User: The target is large ribosomal subunit protein bL17c.

Target sequence: MRHRLSGRKLGRPTAQRMLMLRGMVTDLLRHESIRTTEAKAREVRPLAEKIITRGKHGTLHQRRQAAAFLTDDDVLRKVFDELAERYENRPGGYTRLTKLGPRKGDAAPMAVIELMP

Starting binder: DVDDLPPDDPRYQEMLRYLTAFLRQAFEDLEDDAEFEEWVSDLSQFFDARILAHVRAIWAEIQAEKAAQ

Predicted complex (target, then binder):
Amino acid sequence: MRHRLSGRKLGRPTAQRMLMLRGMVTDLLRHESIRTTEAKAREVRPLAEKIITRGKHGTLHQRRQAAAFLTDDDVLRKVFDELAERYENRPGGYTRLTKLGPRKGDAAPMAVIELMP
Amino acid sequence: DVDDLPPDDPRYQEMLRYLTAFLRQAFEDLEDDAEFEEWVSDLSQFFDARILAHVRAIWAEIQAEKAAQ
């Protein structure tokens, strides 16, 4: 019988982790900055930038794909109406990750991930 | 760790219920099988095999419900 533990650590997030990442991407796009662990920031970054790229393409198909991921219609509108225009002439790199060092308690490495101005 | 729980564990089942509610709401925005397959392809690196099977089952249920309307 195959156990998840026999492969040590899965290379894919659980459903719970996916729900958390979906919420974090939505929050990053809403507030333009979030504070989290460095590991989570590195997972959020490509997801958020993919959504921004869909907004830059601006088609109905791209909007449906983004809507299926985001949790908030206001954020969806922001991506397609505001962020798409903001990054129209930037080919990528819409986010910046800044390391903050370990937090107290468990010493988890912390970071801020934010949208580029 | 939820990843290590057996499928019949109540905590694992609770997680699946939250995921199911999310996926049903998200999939309302997808028009057809081609859009669904693109959605899955874009995110497949984040799903394990059991979750992918569940995702596909939810899509099939939604399509069956539409056909019955």
């Amino acid at each position: 019988m195959r156990h998840r533990l026999s492969g040590r650590k899965l290379g894919r997030p659980t459903a719970q982790r996916m729900l958390m990442l979906r919420g974090m991407v939505t929050d990053l796009l809403r507030h333009e900055s979030i504070r989290t662990t460095e590991a989570k920031a590195r997972e959020v970054r490509p997801l958020a930038e993919k959504i921004i790229t869909r907004g830059k393409h601006g088609t109905l198909h791209q909007r449906r794909q983004a809507a299926a991921f985001l949790t908030d219609d206001d954020v969806l509108r922001k991506v397609f109406d505001e962020l798409a225009e903001r990054y129209e002439n930037r080919p990528g790199g819409y986010t910046r990750l800044t390391k903050l060092g370990p937090r107290k308690g468990d010493a988890a490495p912390m970071a801020v991930i934010e949208l580029m101005p | 760790d939820v990843d290590d729980l057996p499928p019949d564990d109540p905590r694992y089942q609770e997680m699946l219920r939250y995921l199911t509610a999310f996926l049903r709401q998200a999939f309302e925005d997808l028009e057809d099988d081609a859009e669904f397959e693109e959605w899955v392809s874009d995110l497949s690196q984040f799903f394990d095999a059991r979750i992918l099977a569940h995702v596909r089952a939810i899509w099939a249920e939604i399509q069956a419900e539409k056909a019955a309307q």

All structures and outcomes here come from computation, not from measurement. In the first trial, does D42E make a better binder than this parent sequence?

Reply: No, it is predicted to be a far poorer one. Binder Asp42, in helix 2, forms salt bridges with target Lys50 and Arg54, whereas the variant cannot be placed reliably. Glutamate keeps the charge, so its extra length probably fits this basic patch badly.

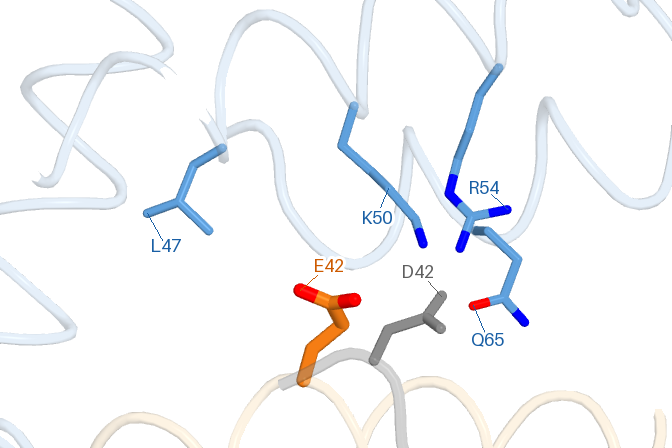
D42E overlaid on the parent pose, with the old side chain gray, the new one orange, and target residues including Lys50 and Arg54 blue. The close-ups each come from a single predicted structure, whose polar contacts are dashed; a bond that most other predictions lack is treated as absent in the text.

User: How does A26N/S44W look for binding?

Reply: Poor; predicted binding deteriorates. In the parent sequence, Ala26 rests against target Ala68 and Ser44 makes a backbone hydrogen bond to target Arg12. The variant has no dependable pose. Both replacements add bulk, and either could be responsible.

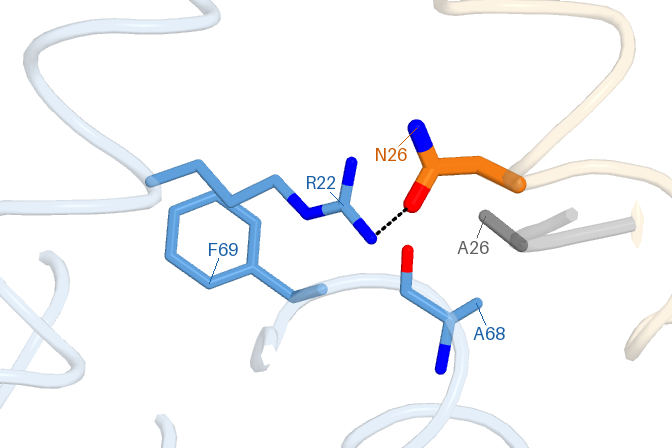
A26N near target Arg22, Ala68 and Phe69.

User: How does A26V alter recognition of the target?

Reply: Modelled recognition worsens. With valine at this helix 1 position, the binder's placement becomes uncertain. Both larger residues tried here accompany losses, suggesting little room opposite target Ala68.

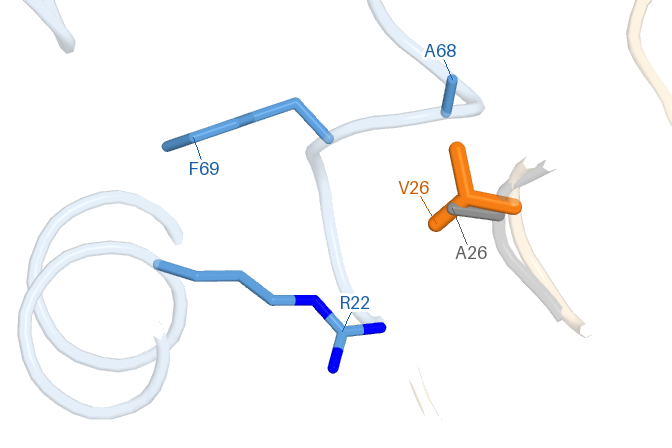
A26V overlaid on the parent pose beside target Arg22, Ala68 and Phe69.

User: Is binding diminished in the D4V/D48E variant?

Reply: Yes, it is predicted to diminish. Both are binder loop positions: Asp4 has no lasting target contact, and Asp48 only grazes target Arg12. These sparse contacts do not explain why the variant lacks a clear pose.

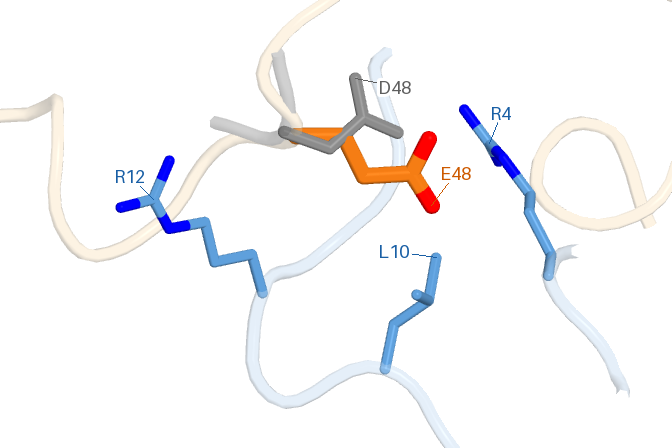
D48E overlaid on the parent pose near target Arg4, Leu10 and Arg12.

User: Gain, loss or no change from D3E/S44D?

Reply: A large predicted loss, with no trustworthy placement. Binder Asp3 originally lies against target Thr14 and hydrogen-bonds to it, while binder Ser44 has its backbone bond to target Arg12. Lengthening one or charging the other may disturb the fit along this target loop.

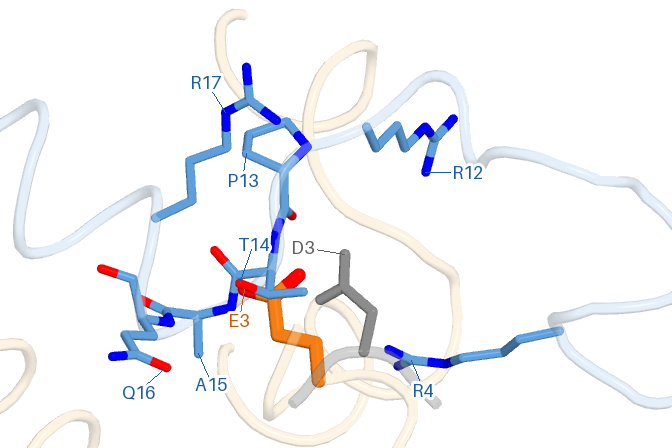
D3E overlaid on the parent pose near target Thr14, Ala15 and Gln16.

User: Describe how E38Q/F46V binds compared with the parent sequence.

Reply: It is expected to bind far more weakly, and its pose is unresolved. Binder Glu38 forms a salt bridge with target Arg54, hydrogen-bonds to His61 and touches Gln65. Binder Phe46 sits against target Pro13 and Leu47. Helix 2 gives up both a charge and an aromatic ring, so their costs cannot be separated.

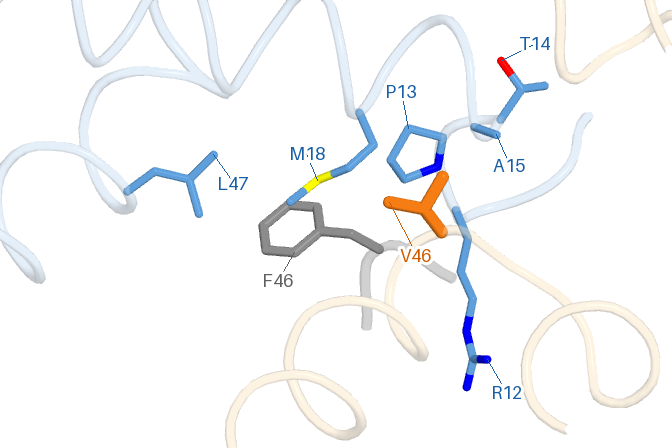
F46V overlaid on the parent pose near target Pro13, Met18 and Leu47.

User: Is the R50W version a better binder than the parent sequence?

Reply: No, it is computed to be much poorer. Binder Arg50, in helix 3, has no consistent target partner, and the tryptophan variant finds no convincing pose. The contacts leave this loss unexplained.

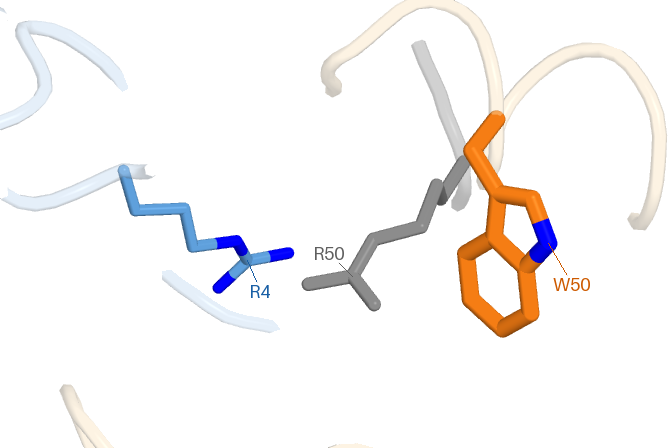
R50W overlaid on the parent pose with target Arg4.

User: How does F22Y/F46I look for binding?

Reply: Very poor; predicted binding falls sharply. Binder Phe22 leans on target Leu19 and Arg22, and binder Phe46 on target Pro13 and Leu47, but the variant cannot be positioned with confidence. Tyrosine's hydroxyl may be hard to bury, or branched isoleucine may substitute poorly for a flat ring.

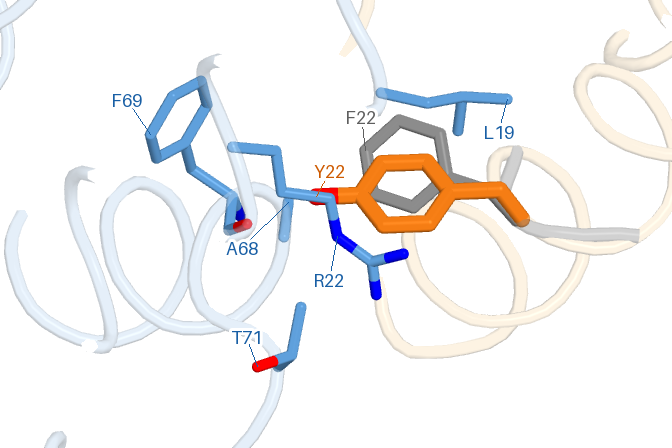
F22Y overlaid on the parent pose near target Leu19, Arg22 and Phe69.

User: How does Y18Q/D48N alter recognition?

Reply: Predicted recognition improves, and this becomes the parent sequence. Before and after, binder positions 18 and 48 only brush target Leu19 and Arg12, respectively. Elsewhere, binder Asp3 gains contact with target Ala15 and a hydrogen bond to its backbone, binder Phe22 reaches target Met18, and binder Met15 leaves target Ala15. The benefit seems indirect and cannot be assigned to either replacement.

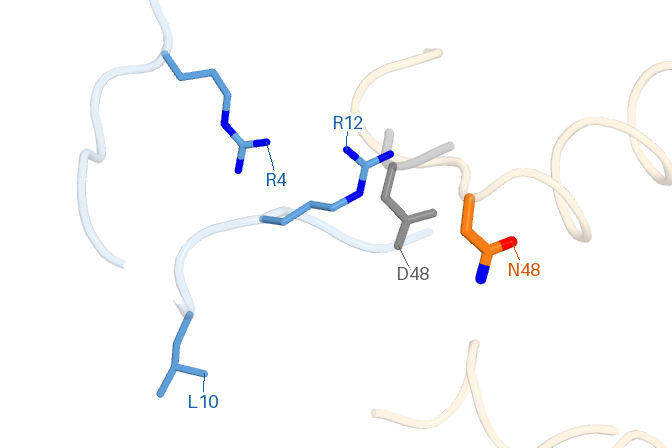
D48N near target Arg4, Leu10 and Arg12.

User: Is binding diminished by D3E alone?

Reply: Yes, modelled binding is diminished. Binder Glu3 still touches target Thr14 and bonds to the backbone of Ala15, but no longer nestles against that alanine. The shorter aspartate apparently fits the start of this target helix better.

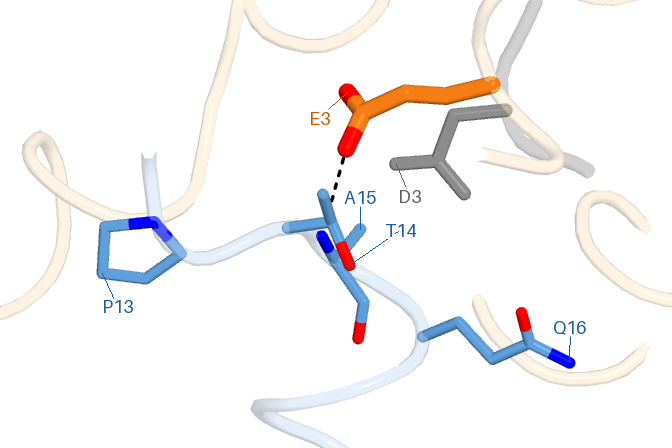
D3E beside target Pro13, Thr14, Ala15 and Gln16.

User: Gain, loss or no change from D1A/D3V?

Reply: A large computed loss, leaving no reliable pose. Both binder aspartates contact target Thr14, and Asp3 also bonds to the backbone of target Ala15. Valine's side chain cannot make that hydrogen bond, a plausible cause, although D1A may contribute.

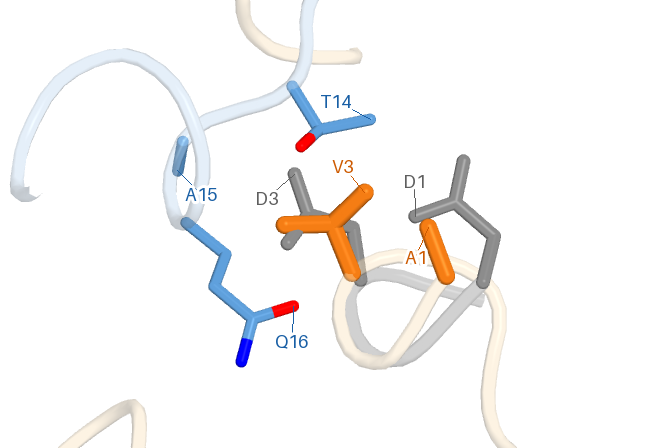
D1A/D3V overlaid on the parent pose beside target Thr14, Ala15 and Gln16.

User: Describe how D29V binds compared with the parent sequence.

Reply: It is predicted to bind far more tightly and is carried forward. In binder helix 1, Asp29 hardly reaches target Arg64 and Ala67, whereas Val29 settles against Arg64 and Gln65. Valine may suit the carbon portions of those side chains without the cost of stripping water from a charge. The pose also shifts: the binder's first three residues gain contacts at target Gly11 and Pro13 and lose those at Ala15 and Gln16.

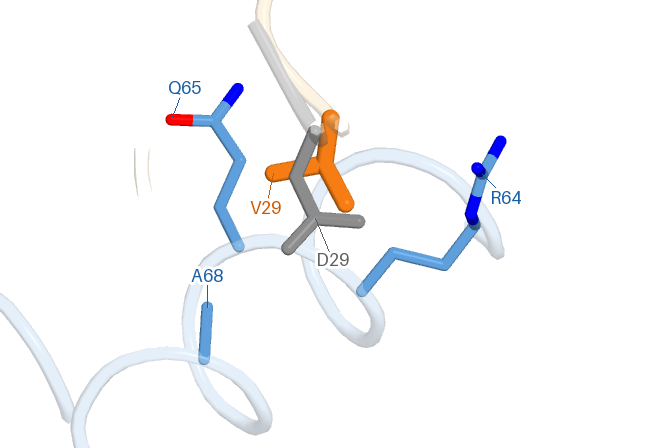
D29V near target Arg64, Gln65 and Ala68, with the old binder overlaid on the new pose.

User: Does E35L/F46T make a better binder than the parent sequence?

Reply: No, a far poorer one by prediction. Binder Leu35 touches target His61 and Gln65 but lacks glutamate's hydrogen bond to His61. Binder Phe46, in the current parent, contacts target Arg17, Met18, Leu21, Glu43 and Leu47; threonine merely skims Thr14 and Met18. The pose moves, and either the missing bond or the missing ring could matter.

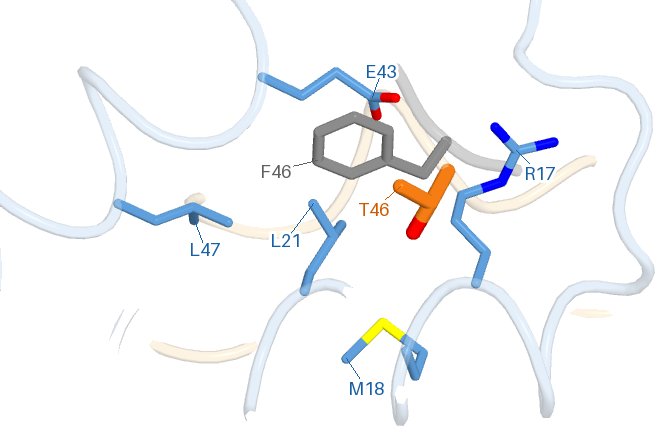
F46T near target Arg17, Met18, Leu21, Glu43 and Leu47.

User: How does L30N/F47I look for binding?

Reply: Very poor; expected binding drops steeply, and the pose is uncertain. In the binder's loops, Leu30 meets target Gln65, and Phe47 meets target Thr14 and Met18. Making one polar and the other smaller probably sacrifices useful nonpolar contact, though the trial isolates neither.

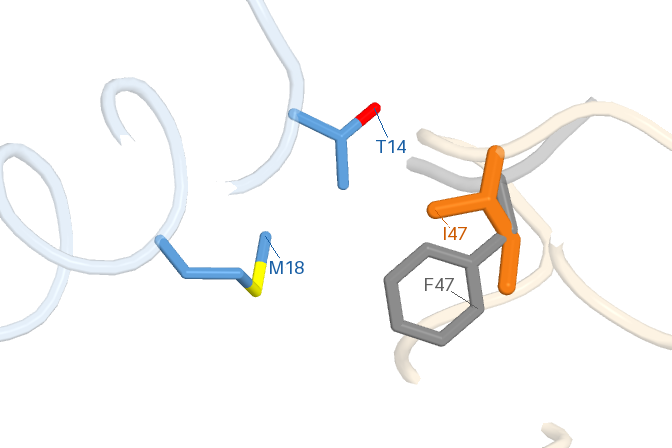
F47I overlaid on the parent pose beside target Thr14 and Met18.

User: How does F46L/F47S alter recognition?

Reply: Computed recognition worsens. In a shifted pose, binder Leu46 contacts target Pro13 and Met18, a narrower patch than phenylalanine covers. Binder Ser47 gives up target Thr14 and Met18 and scarcely meets Arg12 and Pro13. This surface seems to prefer large nonpolar side chains.

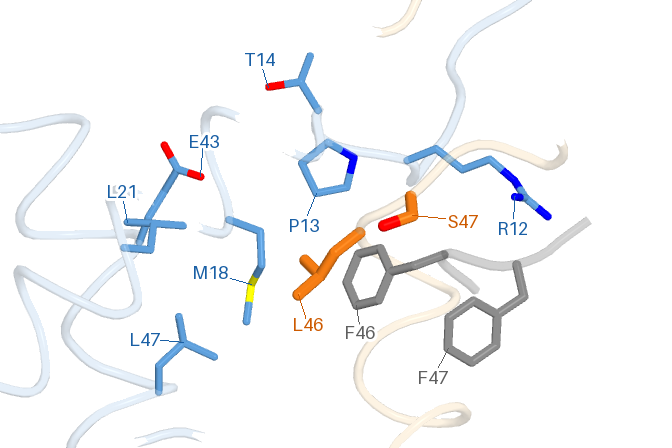
F46L/F47S near target Pro13, Thr14, Met18 and Leu47.

User: Is binding diminished in the V2L variant?

Reply: Yes, greatly, according to the prediction. Valine and leucine at this binder loop position both lie against target Pro13, so the contacts do not account for the loss.

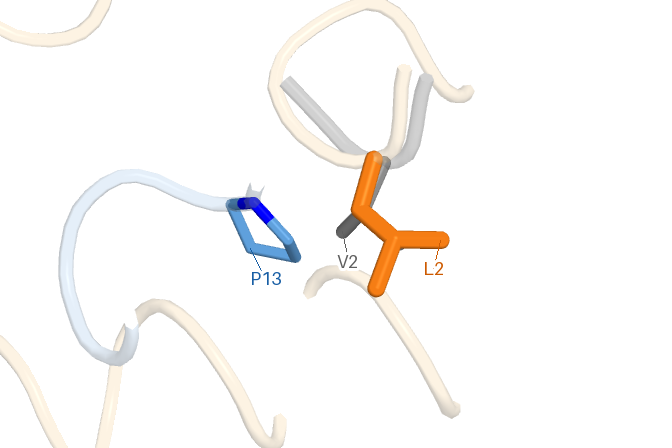
V2L beside target Pro13.

User: Gain, loss or no change from E28R?

Reply: A predicted gain, and the replacement is kept. Neither Glu28 nor Arg28, in binder helix 1, holds a target contact. The pose shifts, taking the binder's first residues away from target Gly11 and Pro13. Binder Val2 returns to target Gln16, and binder Asp3 regains target Ala15 and the bond to its backbone. The effect appears indirect, and its cause is unclear.

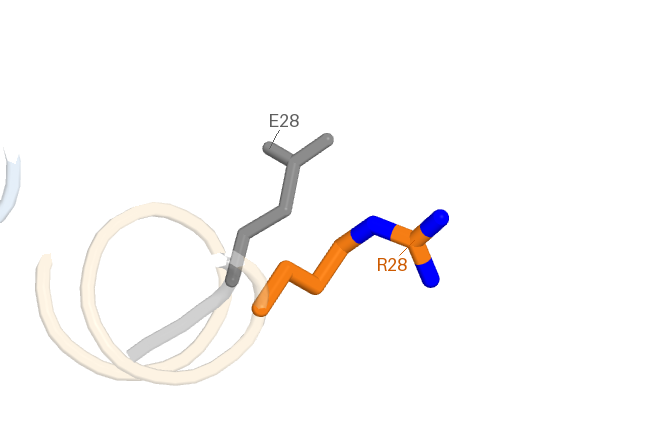
E28R, with the old binder overlaid on the new pose.

User: Which design is best overall?

Reply: The one carrying Y18Q/E28R/D29V/D48N, which has a confidently modelled interface and is predicted to bind far better than the start.

Its sequence: DVDDLPPDDPRYQEMLRQLTAFLRQAFRVLEDDAEFEEWVSDLSQFFNARILAHVRAIWAEIQAEKAAQ

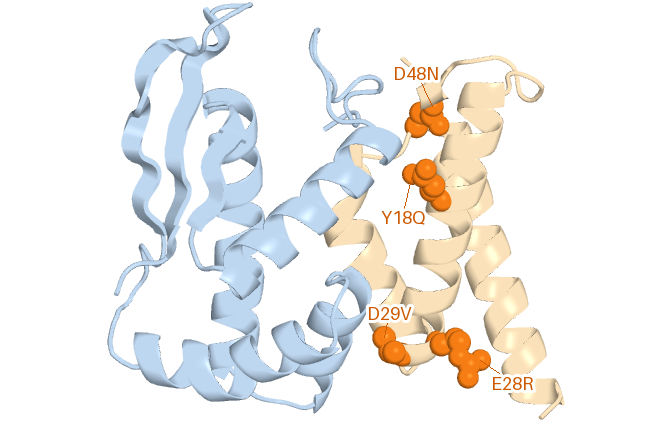
The final complex, with the target pale blue, the binder pale orange, and side chains that differ from the start as orange spheres.

User: What does this target want from a binder?

Reply: The predictions favor an acidic face on binder helix 2: Glu35 meets target His61 and Arg64, Glu38 meets target Arg54 and His61, and Asp42 meets target Lys50 and Arg54. At the binder's N-terminus, they favor Val2 by target Gln16 and Asp3 at the backbone of target Ala15.

They also favor nonpolar contact. Binder Phe22, Leu43, Phe46 and Phe47 gather around target Met18, while binder Ala26, Val29 and Leu30 cover target Ala68, whose backbone bonds to binder Trp39. Single replacements support a small residue at 26 and valine over aspartate at 29; the phenylalanines, Leu30, Glu35 and Glu38 change only in paired trials.

For predicted binding, avoid lengthening binder Val2, Asp3 or Asp42, enlarging Ala26, or putting tryptophan at 50, and be wary of removing the interface's phenylalanine rings or the acids of helix 2. Side-chain size appears to matter here even when charge is preserved.